An aspartate on a helix, faced by two of the starting binder's arginines, is the landmark of this site on a fibronectin type-III domain-containing protein from jawed vertebrates. The binder is a 116-residue nanobody. Nothing here is measured: structures and binding effects alike are computational predictions.

Target: MSAGEAGCSLCPEHSYTEEAGSMQCHCKDDYYRLPLDPPSVPCTKPPTAPQTLGYSTRQSAVVLDWKPPEDSGGRTDITYNALCSRCAVTLQACGPCDSRIEFVPQQLGLVDTAVTVVNLLPYVNYTFRVEAVNGVSDLSPAPRMYVEITVAMSQGGWQPVVRTAVIWCAMLSLCNTIRITKDKNRIQRSAGLNKTVLVSALN

Starting nanobody: EVQLVESGGGQVETGGSLRLSCQASGSISSLMRMAWFRQRPGKEREFVATIRIRNNAITYGSSVKGRFTISRDNAKSTVYLQMNSLKPEDTAVYYCYARGYFDESWGQGTQVTVSS

Predicted structure:
């Protein structure tokens, strides 16, 4: 606001003047303005974490999906970064994910609220983090807010459509009564079996 | 997590120049970005400059644009902040910052004092 005009004490939201009649509005702590932001718009802050991170698995792939952050920080230029860490079950060590892993359509700067991660190894625990960023996120010294989820890749190749329920039977004739179920959430109980040859397809 | 060590701070007269260095314990080519922040006396830590590693995209804080230049040397695993035309209000502890895929790191800071 220029000197001598009425209303020069009315700074945009989340800003203030240090002196009455000042021409400069300073952002409050934890709020920021980009050089190209018009001086008349409110100061803004980084967004909160994305909400409701979920996943679904396929063979060697995971589809991640989430909801936008509850608080956008006052900006509409929100994008997302998908981050990956792995811990080898046998090594109990965690580190960056293998360079062979790919994010579709991309790992950084996602506009949509979903991403597919491919080339995942079986028998590896992957931790995925999704963070929301906006145009002022890089100006903040605060830690990024994120949501995370750990996915255990136990097996590849098997479809979730049909679940083979194999009766644990070393006895040949008793297996004739098994019934294949197509629902991965169903447990098919065997008839007449006493010795347990585990049905590994029970999940 | 990468370890960061700043150097190059010290005292300088108004109008002078200093070059800060930040050496990382590992390769910086695998990081997402590096940045400089500063904390002036009695103020909160504030943004100075950042460089995104993959595409060299650079952003400066408004109070330092045109006077400060961020750069990097991947071979030395080092990021620099060239500070020219220094003013007394540039007096601060300058912190190096690195963002990796799953973590972030801060240096311990280096003092810059600009005398009038």
């Amino acid at each position: 606001m220029s000197a001598g005009e009425a209303g020069c004490s009315l700074c945009p939201e989340h800003s203030y003047t240090e002196e009455a009649g000042s021409m400069q509005c300073h952002c409050k702590d934890d709020y920021y303005r980009l050089p190209l932001d018009p001086p008349s718009v409110p100061c803004t802050k980084p967004p909160t974490a994305p909400q409701t991170l979920g996943y679904s698995t396929r063979q060697s792939a995971v589809v991640l999906d989430w909801k936008p952050p509850e608080d956008s920080g006052g900006r509409t230029d929100i994008t997302y970064n998908a981050l990956c860490s792995r811990c080898a079950v046998t090594l109990q060590a965690c580190g960056p994910c293998d360079s062979r892993i790919e994010f579709v359509p991309q790992q950084l700067g996602l506009v949509d609220t979903a991403v597919t991660v491919v080339n995942l190894l079986p028998y590896v625990n992957y931790t995925f983090r999704v963070e929301a960023v906006n145009g002022v996120s890089d100006l903040s010294p605060a830690p990024r807010m994120y949501v995370e989820i750990t996915v255990a890749m136990s097996q590849g190749g098997w479809q979730p459509v049909v679940r083979t329920a194999v009766i644990w039977c070393a006895m040949l004739s008793l297996c004739n009564t098994i019934r294949i179920t197509k629902d991965k959430n169903r447990i098919q109980r065997s008839a007449g079996l006493n010795k347990t040859v585990l049905v590994s397809a029970l999940n | 997590e990468v370890q960061l060590v700043e150097s190059g701070g010290g005292q300088v007269e108004t109008g002078g120049s200093l070059r800060l260095s930040c050496q990382a314990s590992g390769s910086i080519s695998s990081l997402m970005r590096m940045a400089w922040f500063r904390q002036r006396p009695g103020k909160e830590r504030e943004f100075v400059a950042t460089i995104r590693i993959r595409n060299n995209a650079i952003t400066y804080g408004s109070s330092v644009k045109g006077r400060f230049t961020i750069s990097r040397d991947n071979a030395k695993s080092t990021v620099y902040l060239q500070m020219n035309s220094l003013k007394p209000e540039d007096t601060a502890v300058y912190y190096c910052y690195a963002r990796g895929y799953f973590d972030e790191s801060w240096g311990q800071g280096t003092q810059v004092t600009v005398s009038s």

Numbering runs sequentially along each chain, not by an antibody scheme. Every mutation is made in the binder, on the current lead, which is initially the starting design.

## Variant 1: R33M

Problem: Will R33M, in CDR1, let the binder engage the target more strongly?

Solution: No, far less strongly, by prediction. Arg33 packs against the target's Asp138 and forms a salt bridge with it, despite the like-charged target Arg144 nearby. With methionine, no reliable pose emerges, which suggests that a long side chain without the charge is insufficient.

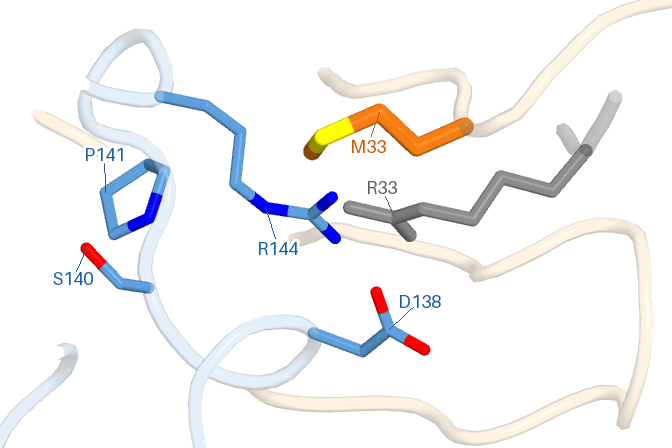
R33M near the target's Asp138 and Arg144, with the old side chain gray, the new one orange and target residues blue. Throughout, dashed lines are the polar contacts of just the one model drawn; only those that persist from model to model count as bonds in the text.

## Variant 2: R33Y

Problem: After R33Y, does the binder bind more or less avidly?

Solution: Much less avidly, the prediction says. Tyrosine can donate a hydrogen bond but cannot replace the salt bridge to the target's Asp138, and the pose again becomes uncertain. The lead keeps Arg33.

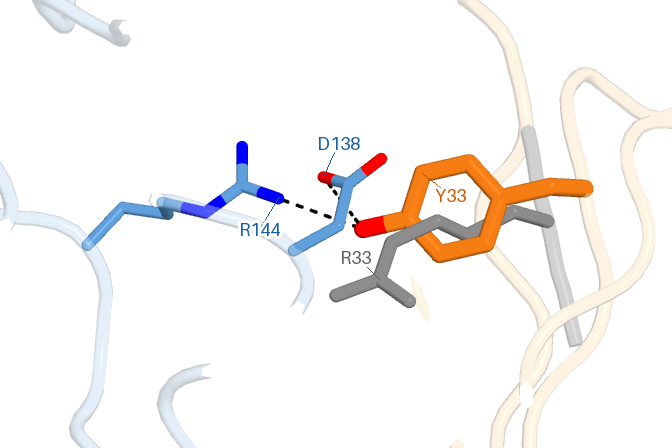
R33Y beside the target's Asp138 and Arg144.

## Variant 3: Y101F

Problem: Is Y101F, in CDR3, affinity-enhancing, affinity-reducing or neutral?

Solution: Affinity-enhancing, as modelled, and this variant becomes the current lead. Tyr101 only grazes the target's Leu83 and Gln107; Phe101 grazes both and also Leu108. Dropping the hydroxyl may suit these leucines, though such light contacts explain little.

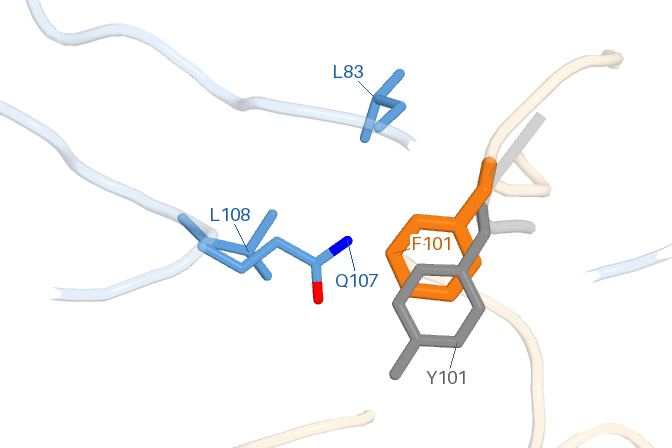
Y101F with the target's Leu83, Gln107 and Leu108.

## Variant 4: R99Y

Problem: Would R99Y, also in CDR3, be a step backward?

Solution: Yes, predicted binding worsens sharply. Arg99 forms a salt bridge with Glu131 on a target strand and packs against the target's Arg144, although both arginines are positive. Tyrosine yields no dependable pose, plausibly because Glu131 loses its partner.

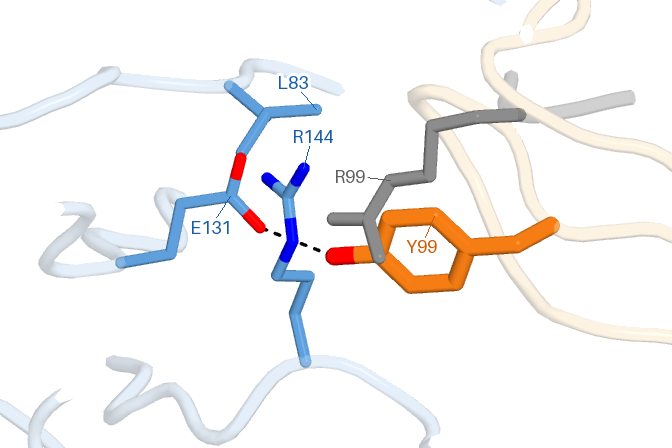
R99Y with the target's Leu83, Glu131 and Arg144.

## Variant 5: F102V

Problem: If we introduce F102V in CDR3, should we expect improvement?

Solution: No, expect a decline. Phe102 lies against the target's Leu83, Cys84, Ser85, Thr127 and Arg129, with a backbone hydrogen bond to Arg129. Val102 merely brushes Ser85, Gly95 and Arg129, and the bond is lost. Valine is probably too small to cover this strand surface.

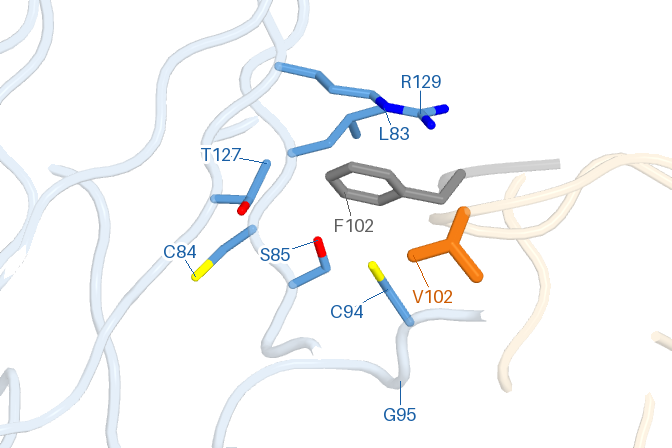
F102V among the target's Leu83, Ser85, Gly95, Thr127 and Arg129.

## Variant 6: R99E

Problem: Is the R99E variant predicted to be the better binder?

Solution: No, it is predicted to be far worse, with no trustworthy pose. Glutamate might seem a good partner for the target's Arg144, but it also replaces the salt bridge to Glu131 with a likely repulsion.

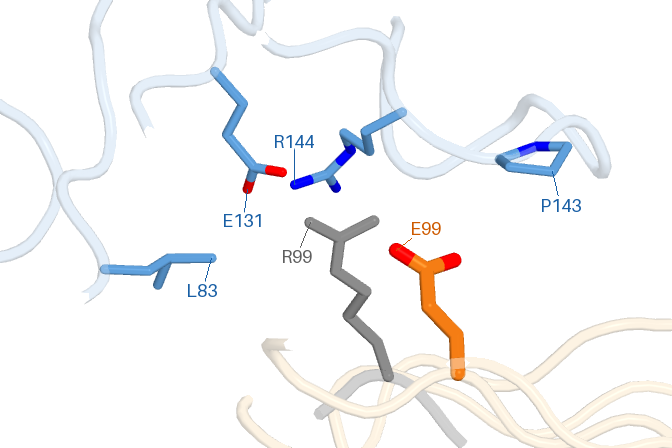
R99E near the target's Glu131, Pro143 and Arg144.

## Variant 7: R52Y

Problem: Will R52Y, in CDR2, let the binder engage the target more strongly?

Solution: Yes, more strongly in the model, making this the current lead. Arg52 forms a salt bridge with the target's Asp138, whereas Tyr52 hydrogen-bonds to it and packs against it. With the binder's Arg33 already supplying a countercharge, a ring with a hydroxyl may be more useful than a second arginine.

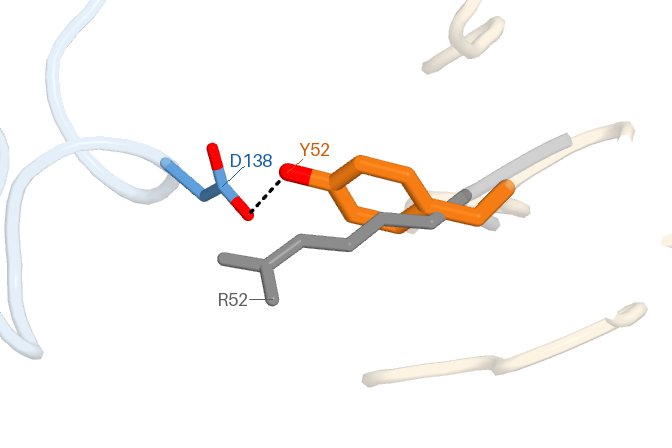
R52Y beside the target's Asp138.

## Variant 8: F101I

Problem: After F101I, does the binder bind more or less avidly?

Solution: Less avidly, the computation suggests. In the current lead, Phe101 rests against the target's Gln107. Ile101 meets Leu83 instead, the binder shifts, and its Phe102 loses contact with the target's Cys84, Ser85 and Thr127. A flat ring at 101 may help seat its neighbour, and phenylalanine stays.

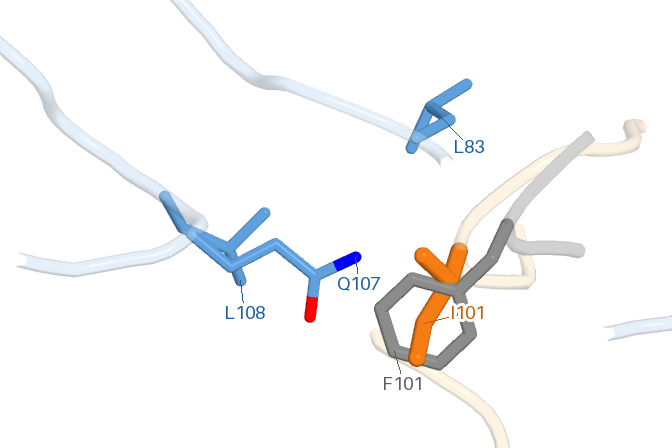
F101I with the target's Leu83, Gln107 and Leu108.

## Variant 9: R99W

Problem: Is R99W affinity-enhancing, affinity-reducing or neutral?

Solution: Strongly affinity-reducing, by prediction. Trp99 packs against the target's Leu83, Glu131 and Arg144, but the salt bridge is gone and the pose moves. The binder's Tyr52 gains a hydrogen bond to Arg144, and its Phe101 gains packing on Leu83 and Cys84. Meanwhile its Arg45 leaves the target's Pro141, and its Phe102 leaves Cys84 and Thr127. The new contacts apparently cannot repay these losses.

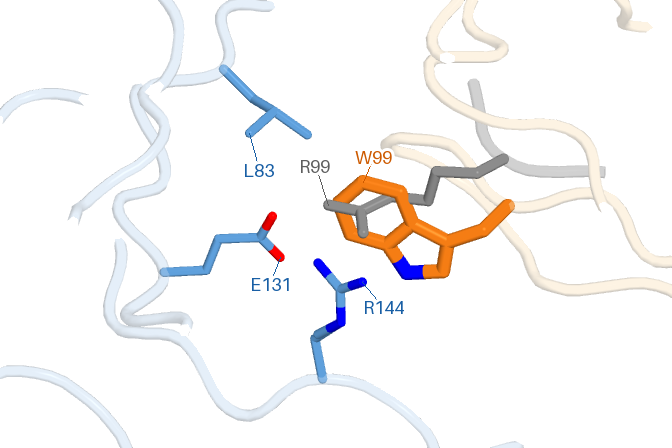
R99W with the target's Leu83, Glu131 and Arg144.

## Variant 10: R99V

Problem: Would R99V be a step backward?

Solution: Yes, a large one in predicted binding. Val99 holds no lasting target contact, giving up both Glu131 and Arg144. The binder's Thr50 now meets the target's Asp138 and its Glu104 meets Pro143, but its Arg33 stops packing on Asp138. Small and large replacements both fare badly, pointing to the missing charge.

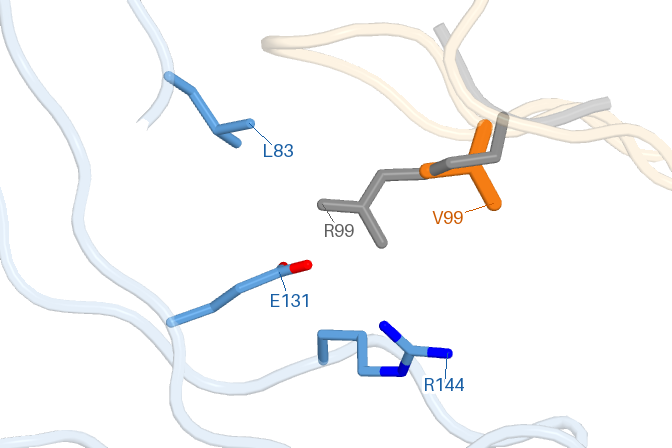
R99V with the target's Leu83, Glu131 and Arg144.

## Variant 11: M32L

Problem: If we introduce M32L in CDR1, should we expect improvement?

Solution: No, expect no meaningful change. Met32 packs against Leu108 on a target loop, while Leu32 makes no consistent contact. That contact alone therefore seems dispensable. The lead retains methionine.

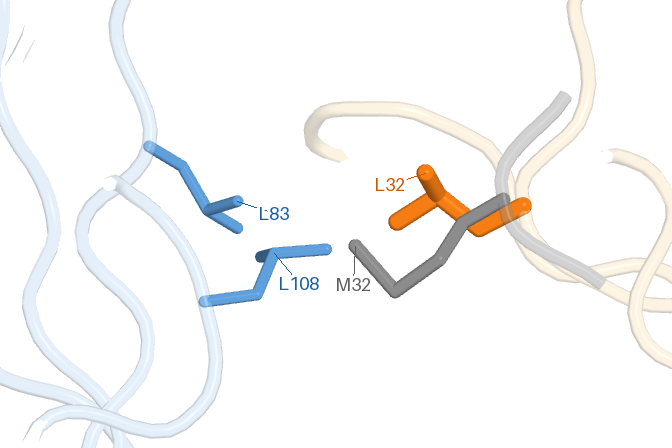
M32L near the target's Leu83 and Leu108.

## Variant 12: M32V

Problem: Is the M32V variant predicted to be the better binder?

Solution: No, predicted worse. Valine, like leucine, loses the target's Leu108. This time, however, the binder's Phe102 also loses its packing on Cys84 and Thr127 and its backbone hydrogen bond to Arg129. The shorter, beta-branched side chain may support CDR3 less well.

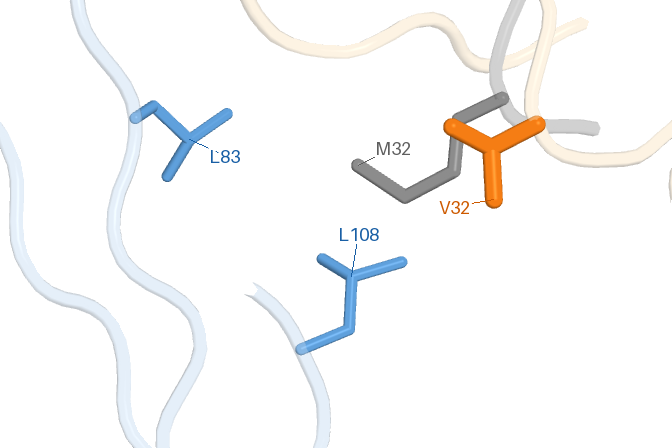
M32V near the target's Leu83 and Leu108.

## Variant 13: F102Y

Problem: Will F102Y let the binder engage the target more strongly?

Solution: No, about as strongly in the model, so the lead stands. Tyr102 leaves phenylalanine's strand contacts, including the bond to Arg129, for the target's Gly95 and Pro96. The binder's Glu104 also loses its hydrogen bond to the backbone of the target's Arg144. The new packing may compensate, but the contacts do not clearly explain the tie.

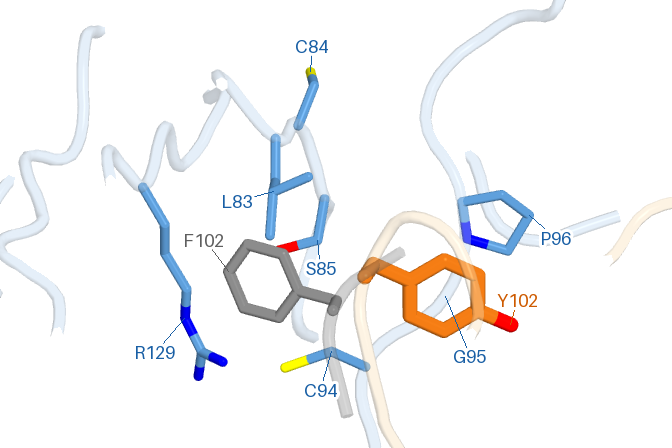
F102Y with the target's Leu83, Gly95, Pro96 and Arg129.

## Variant 14: F102W

Problem: After F102W, does the binder bind more or less avidly?

Solution: More avidly, as computed, and this variant becomes the current lead. Trp102 keeps phenylalanine's packing on the target's Leu83, Cys84, Ser85, Thr127 and Arg129, along with the backbone hydrogen bond. The partners are unchanged, so the gain may come from a broader ring covering them more fully.

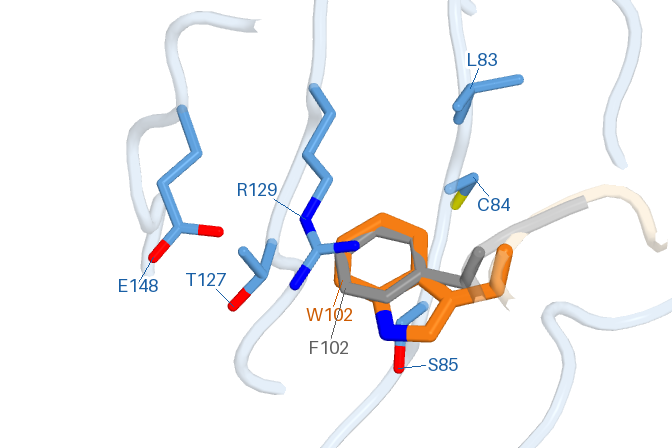
F102W among the target's Leu83, Cys84, Ser85, Thr127 and Arg129.

## Variant 15: R99E

Problem: With Tyr52 and Trp102 now in place, is R99E affinity-enhancing, affinity-reducing or neutral?

Solution: Severely affinity-reducing, again by prediction. Arg99 still pairs with the target's Glu131 in the lead, and reversing its charge leaves no credible pose. The gains elsewhere do not appear to make this salt bridge expendable.

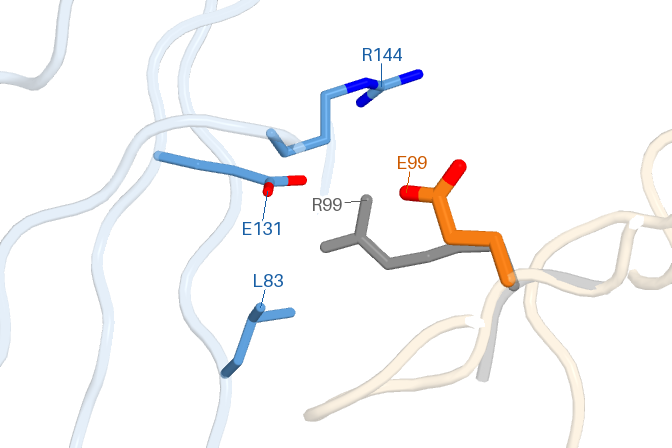
R99E, laid onto the earlier design's pose, with the target's Leu83, Glu131 and Arg144.

## What the target wants

The best design is variant 14, carrying R52Y, Y101F and F102W. It is predicted to bind far better than the start, with a confidently modelled interface.

Final nanobody: EVQLVESGGGQVETGGSLRLSCQASGSISSLMRMAWFRQRPGKEREFVATIYIRNNAITYGSSVKGRFTISRDNAKSTVYLQMNSLKPEDTAVYYCYARGFWDESWGQGTQVTVSS

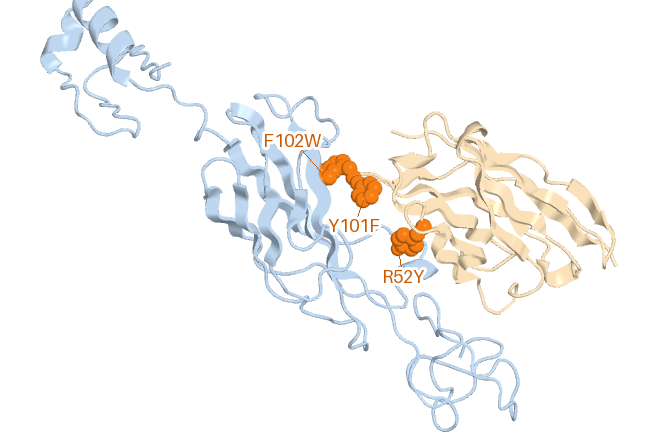
The whole final complex, with the target pale blue, the binder pale orange and the side chains that differ from the start as orange spheres.

The predictions favor arginines at binder positions 33 and 99, paired with the target's Asp138 and Glu131, even with the target's Arg144 close to both. Around them, they favor aromatic rings: tyrosine at 52 to hydrogen-bond with Asp138, phenylalanine at 101 against Gln107 and Leu108, and tryptophan at 102 across the strands bearing Leu83 and Arg129. Position 32 accepts methionine or leucine.

The binder's framework residues Phe37, Arg45, Phe47 and Trp106 pack against the target's Leu139 to Pro141 stretch, and its Glu104 bonds to the backbone of Arg144, but no variant tests these positions directly.

The predictions disfavor removing the positive charge at 33 or 99, reversing it at 99, and placing beta-branched side chains at 32, 101 or 102, each of which loosens position 102's modelled hold on the target strands.